# Designing an antibody against a Methylophaga PepSY domain protein

The target, a PepSY domain-containing protein from Methylophaga: MILFMPSLVVARELPDDIEQGTSVNNISLPLTEITAAELAHVETGGRVLSVHFEYFEEEPIFRVKVLHDNGMVKTYRIHRDNGQRM

Our starting antibody Fv, numbered sequentially along each chain: VH: QVQLVQSGAEVKKPGASVKVSCKASGYVSRYSPLNWVRQAPGQGLEWMGWIMPYNGDTNYAQKVQGRVTMTADTSTSTAYMDLRSLRSDDTAVYYCAREIGYYDGGSNPKTTVWGQGTTVTVSS VL: DIVMTQTPLSLSVTPGQPASISCKSSQSLVDDQGFTDLYWYLQKPGQPPQLLIYEVSNRASGVPDRFSGSGSGTDFTLKISRVEAEDVGIYYCMQLSYLPYTFGQGTKVEIK

Every structure and every change in binding here is a computed prediction, and none has been checked by measurement.

## H:P33D + H:S107I

We write H: and L: for the antibody's heavy and light chains, and leave target residues unprefixed. In the first trial, H:P33 rests against L49, while H:S107 only grazes Y55.

Here is the call for this pair: predicted binding is down, so we keep the starting design. The aspartate hardly reaches L49, and the isoleucine finds no lasting partner. A charge beside an exposed leucine is plausibly a poor trade, though we cannot separate the two mutations.

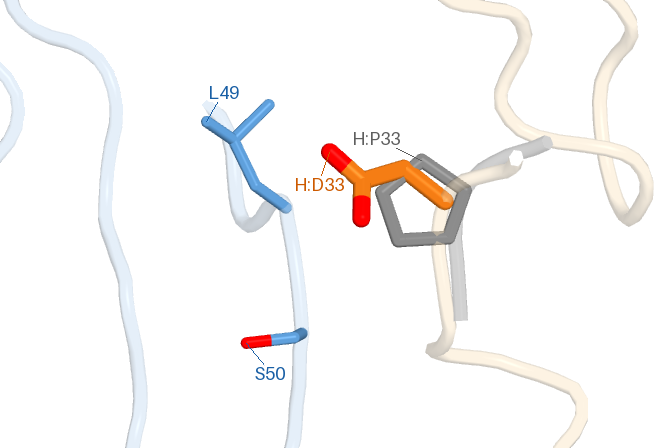
H:P33D near L49 and S50, with the old side chain gray, the new one orange and target residues blue. In every panel, a dashed line is a polar contact in that particular model; a bond that most other predictions lack is treated as absent in the text.

## H:P109T + L:Y101F

H:P109 has no stable contact with the target, and L:Y101 brushes L49 and V73.

Predicted binding after these mutations is stronger, and this becomes the running best. L:F101 settles against V73, perhaps because a ring without a hydroxyl suits that nonpolar spot. The threonine stays unengaged, but its loop, CDR-H3, gains ground: H:Y103 meets Y55, and H:N108 lies against E54 and hydrogen-bonds to the Y55 backbone. Either mutation could be responsible.

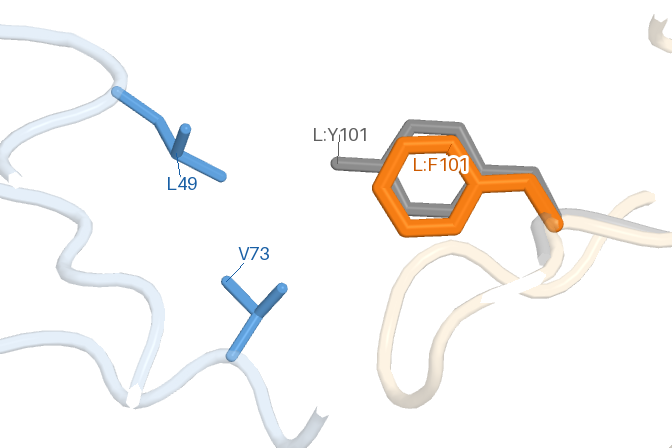
L:Y101F with L49 and V73.

## H:K110D + L:L99N

H:K110 sits near K65, positive against positive. L:L99 leans on L67 and shares a backbone hydrogen bond with G71.

Introduced into the binder, the pair gives a predicted affinity that is essentially conserved, and we leave it behind. H:D110 forms a salt bridge with R63, while L:N99 keeps the backbone bond but loses L67. An electrostatic gain may be cancelling a packing loss.

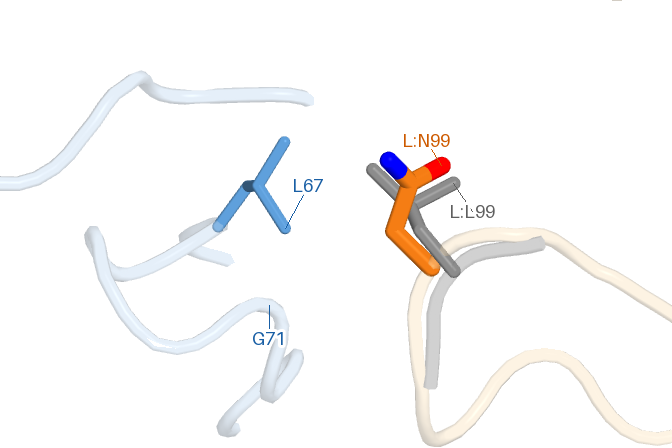
L:L99N with L67 and G71.

## L:S97K

L:S97 holds V73 through a backbone-to-backbone hydrogen bond.

The computed call is that binding is flat, so serine stays. Lysine preserves that bond, adds another to the V73 backbone and touches M72, while L:E55 loses its salt bridge to K65. The main chain probably does the useful work here.

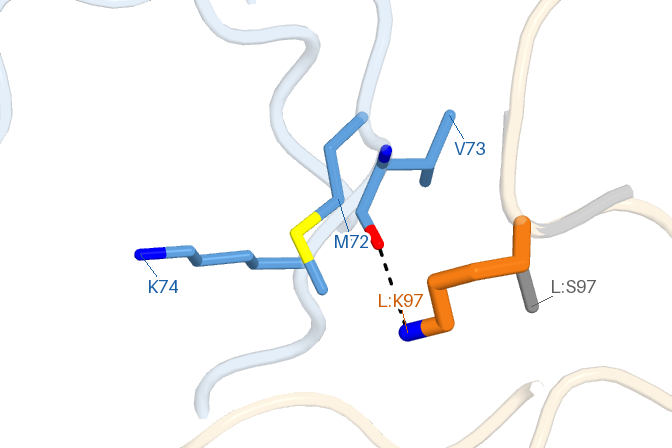
L:S97K with M72, V73 and K74.

## H:K110T + L:D37L

Both of these positions face K65: H:K110 brings a like charge, and L:D37 makes a salt bridge.

Binding after this pair is predicted to be stronger, giving us a new running best. H:T110 just skims R63, L:L37 nestles against K65 and V73, and H:E99 now pairs with K65. Relieved repulsion, added packing or both could explain the gain.

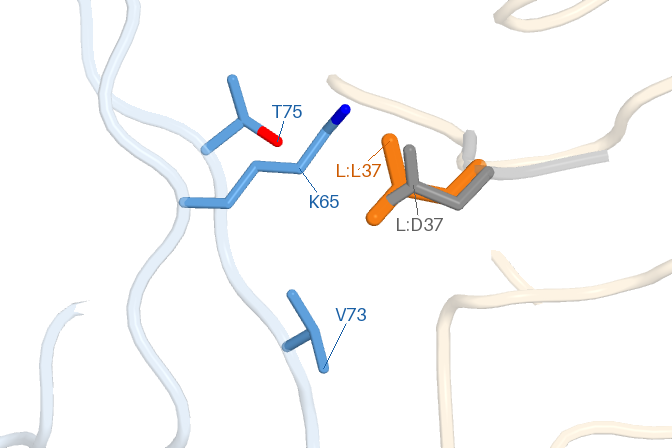
L:D37L with K65, V73 and T75.

## H:D104E + L:L37D

H:D104 has no regular partner, and L:L37, lying on K65 and V73, goes back to aspartate.

These mutations give a modelled affinity that is about the same, and the running best stands. H:E104 remains unengaged, the binder shifts, and L:D37 regains K65 as H:E99 lets go. So K65 seems to accept either acid, which hints that removing H:K110 mattered more than adding the leucine.

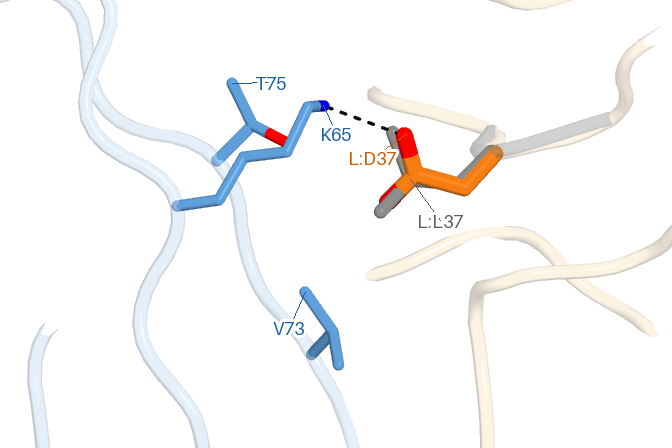
L:L37D with K65, V73 and T75, the old binder overlaid on the new pose.

## H:D57E

H:D57 forms a salt bridge with R47.

Here is the prediction: binding is flat, and we keep aspartate. Glutamate retains the bridge and adds some packing against R47. Apparently either length of acid can reach this flexible arginine.

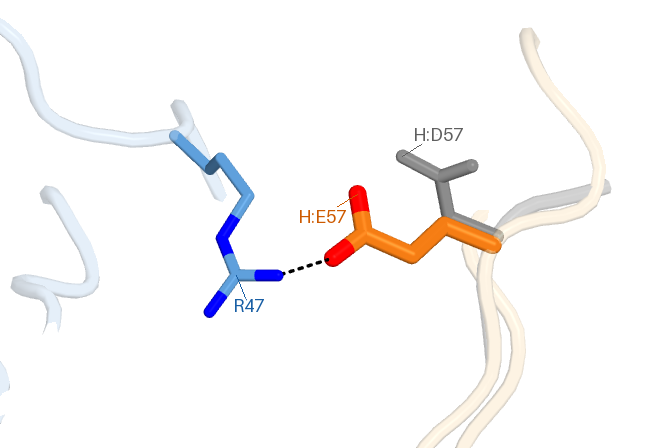
H:D57E with R47, the old binder overlaid on the new pose.

## H:Y27D

H:Y27 makes only glancing contact with E33.

Expected binding after the mutation is the same, so we pass over it. Aspartate touches nothing consistently, which suggests that this position is peripheral.

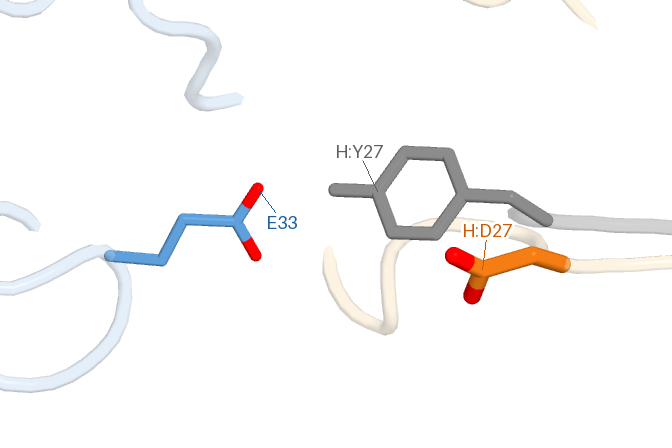
H:Y27D with E33.

## H:S107K

In the running best, H:S107 has no persistent contact with the target.

Introduced here, lysine leaves the predicted affinity conserved and is not carried forward. It finds no partner either, and presumably points into solvent.

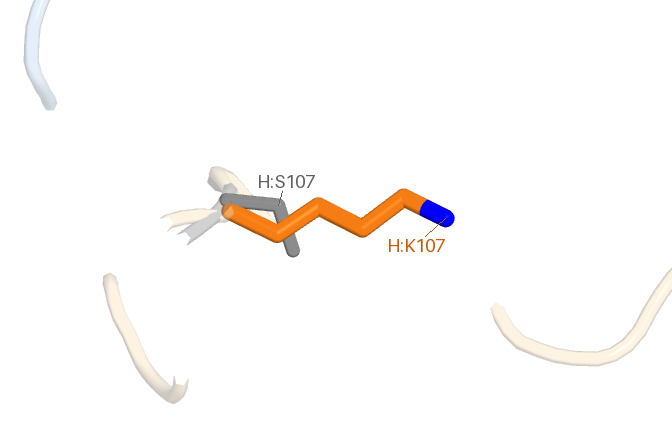
H:S107K, with no target residue near enough to draw.

## H:I100Q + L:Y98T

H:I100 grazes H52, and L:Y98 lies against M72.

The call for this pair is that predicted binding is down, and we discard it. Glutamine still only grazes H52. Threonine scarcely reaches G71 and M72, and L:D31 loses its own contact with M72. Aromatic rings pack well on methionine, so uncovering M72 is a likely cost, although the glutamine may contribute.

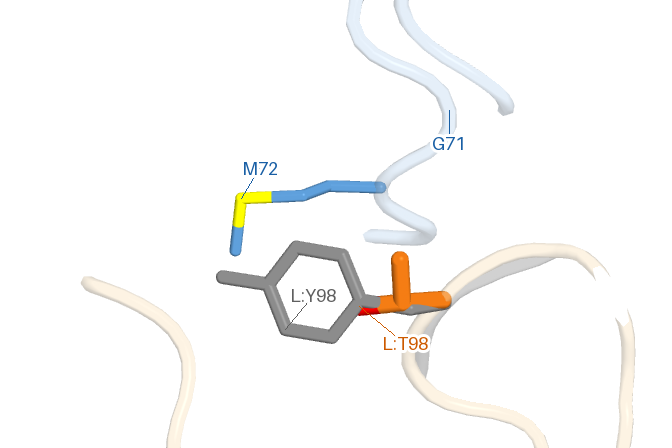
L:Y98T with G71 and M72.

## H:Y31F

H:Y31 spans E33, I34, A37, S50 and V51, and bonds backbone to backbone with V51.

Modelled binding after H:Y31F is unchanged, so tyrosine stays. Phenylalanine loses E33 and the backbone bond but still covers the other four residues. The ring, bridging helix and strand, seems to matter more than its hydroxyl.

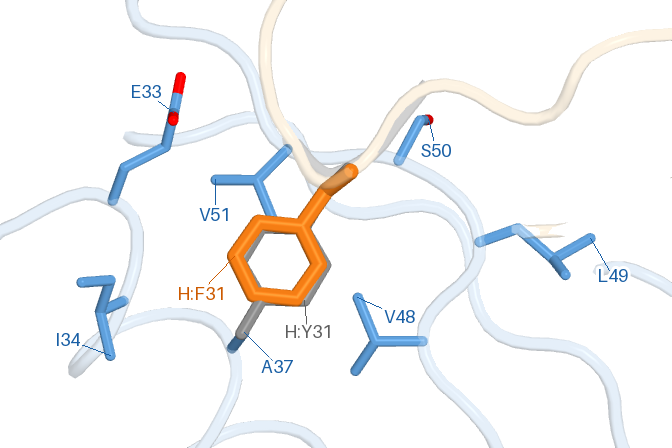
H:Y31F among E33, I34, A37, S50 and V51.

## H:D57K + H:E99H

Both of these acids make salt bridges, H:D57 with R47 and H:E99 with K65. H:E99 also touches H52.

Together, the mutations give a predicted affinity that is severely compromised, and we drop them. The antibody adopts a different pose, with the lysine barely reaching D69 and the histidine unengaged. Losing both bridges while bringing a positive charge toward R47 probably undermines the original arrangement.

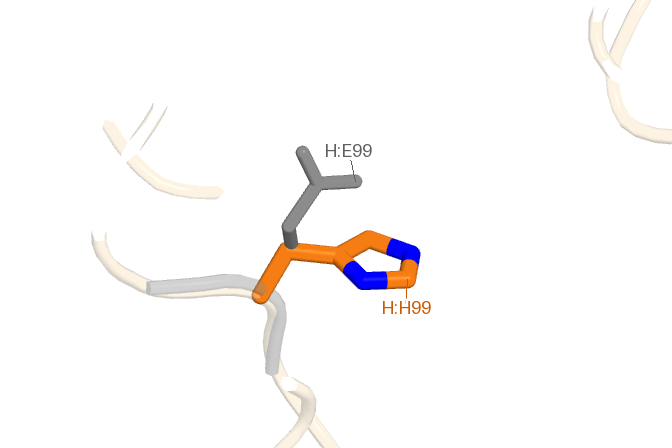
H:E99H, the old binder overlaid on the new pose, with no target residue near enough to draw.

## H:M52L

H:M52 rests on L49.

Here is the computed call: binding is up, and this is our new running best. Leucine contacts both L49 and R47. Around it, H:P33 packs against L49 and H:Y54 against V48, though H:R30 releases I34. With just one mutation we can assign the credit: the branched, less flexible side chain probably fits this patch more snugly.

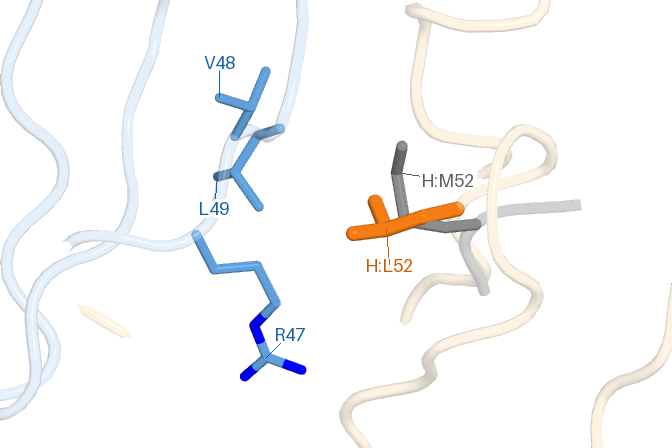
H:M52L with R47, V48 and L49.

## H:S32V + H:Y54M

H:S32 lightly touches L49 and S50. H:Y54 lies on V48 and hydrogen-bonds to its backbone.

Predicted binding after this pair is much weaker, so the running best holds. Methionine loses the hydrogen bond and most of the packing, while valine only brushes L49, S50 and H52. The pose shifts, pulling H:Y31 off A37 and S50, and H:Y103 off F53. Crowding by valine, loss of the ring or both may be to blame.

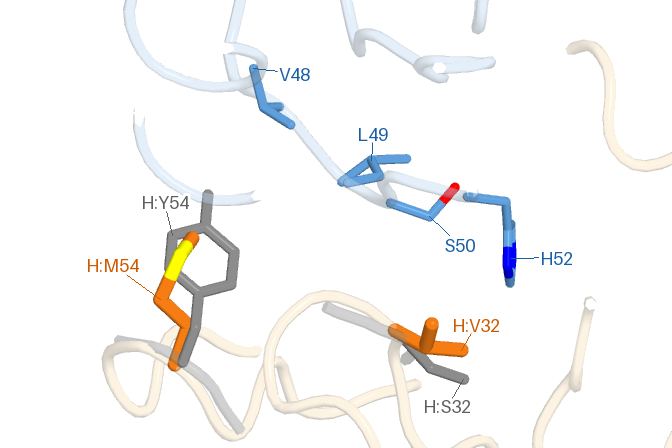
H:S32V + H:Y54M with V48, L49, S50 and H52, the old binder overlaid on the new pose.

## H:W50I + H:Y54W

H:W50 covers L49 and L67, and H:Y54 again starts out anchored to V48.

Introduced into the binder, these two give an expected affinity that is conserved, and we do not keep them. Isoleucine loses touch with the target, but the new tryptophan lands on L49, perhaps compensating. The hydrogen bond to V48 looks dispensable, at least in this combination.

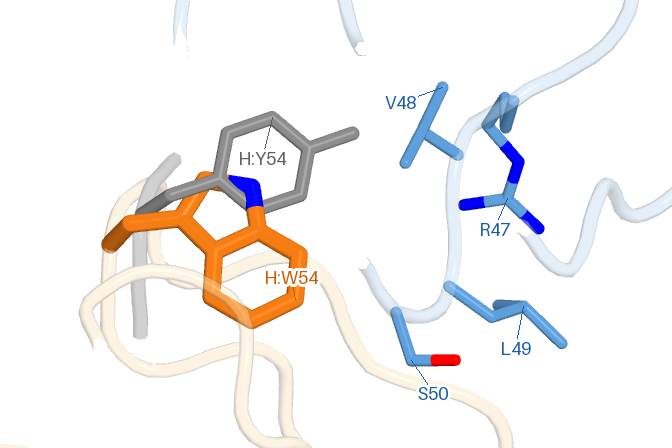
H:Y54W with R47, V48, L49 and S50.

## H:D57N + L:F101S

H:D57 pairs with R47, and L:F101 sits against V73.

The call, as modelled, is flat binding, so the running best is unchanged. Asparagine only skims R47 and serine leaves V73, while H:N59 picks up a hydrogen bond to R47. That may offset the lost bridge, but the contacts do not explain why the ring is so easily spared.

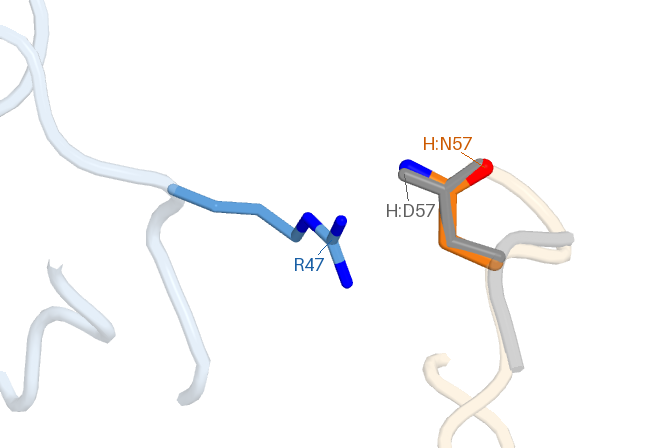
H:D57N with R47.

## H:Y103F

H:Y103 packs against F53 and Y55.

Binding after H:Y103F is predicted to be the same, and we retain tyrosine. Phenylalanine keeps both contacts, so the ring appears sufficient for these aromatic neighbors.

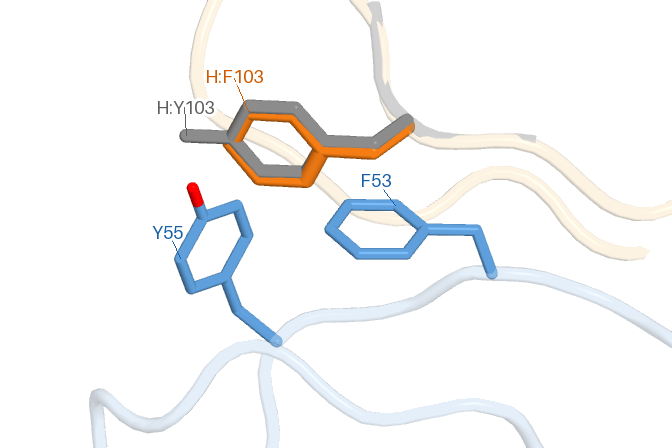
H:Y103F with F53 and Y55.

## What this target wants

Our best design carries H:M52L + H:P109T + H:K110T + L:D37L + L:Y101F. Its modelled interface is confident, and its predicted binding is far better than the start's.

Its sequence: VH: QVQLVQSGAEVKKPGASVKVSCKASGYVSRYSPLNWVRQAPGQGLEWMGWILPYNGDTNYAQKVQGRVTMTADTSTSTAYMDLRSLRSDDTAVYYCAREIGYYDGGSNTTTTVWGQGTTVTVSS VL: DIVMTQTPLSLSVTPGQPASISCKSSQSLVDDQGFTLLYWYLQKPGQPPQLLIYEVSNRASGVPDRFSGSGSGTDFTLKISRVEAEDVGIYYCMQLSYLPFTFGQGTKVEIK

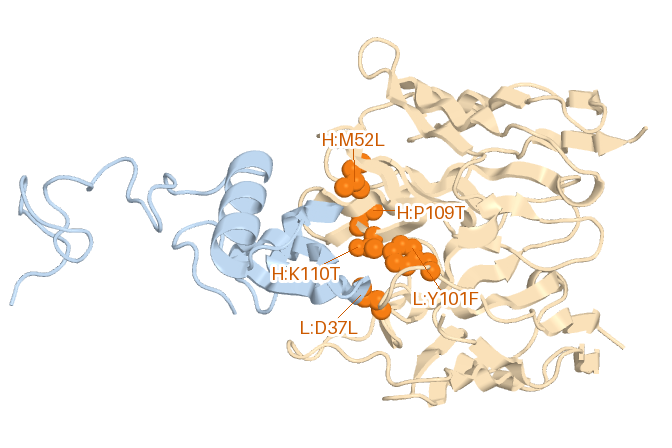
The final complex, with the target pale blue, the binder pale orange and side chains changed from the start as orange spheres.

The predictions favor nonpolar cover over the target's strands. Around L49, that means leucine at H:52, the only gain traced to a single mutation, supported by H:P33 and H:W50. They favor aromatic rings at H:31 between helix and strand, H:54 near V48, H:103 on F53 and Y55, and L:98 on M72. At H:31 and H:103, the hydroxyl is optional.

For the basic residues, the models favor acidic partners: H:57 for R47, H:99 for K65 and L:55 for R63, with no lysine at H:110. L:37 can be leucine or aspartate. Backbone bonds from L:97 and L:99 to V73 and G71 survive side-chain changes, and L:31, L:32, L:33 and L:35 hold the stretch from K74 to R77, though they were never varied.

The changes to avoid all came in pairs, so these warnings are inferences: stripping both acids that face R47 and K65, putting a charge at H:33, shrinking L:98, and enlarging H:32 while removing the ring at H:54. Mutating positions that hardly reach the target, such as H:27 and H:107, offers little predicted benefit.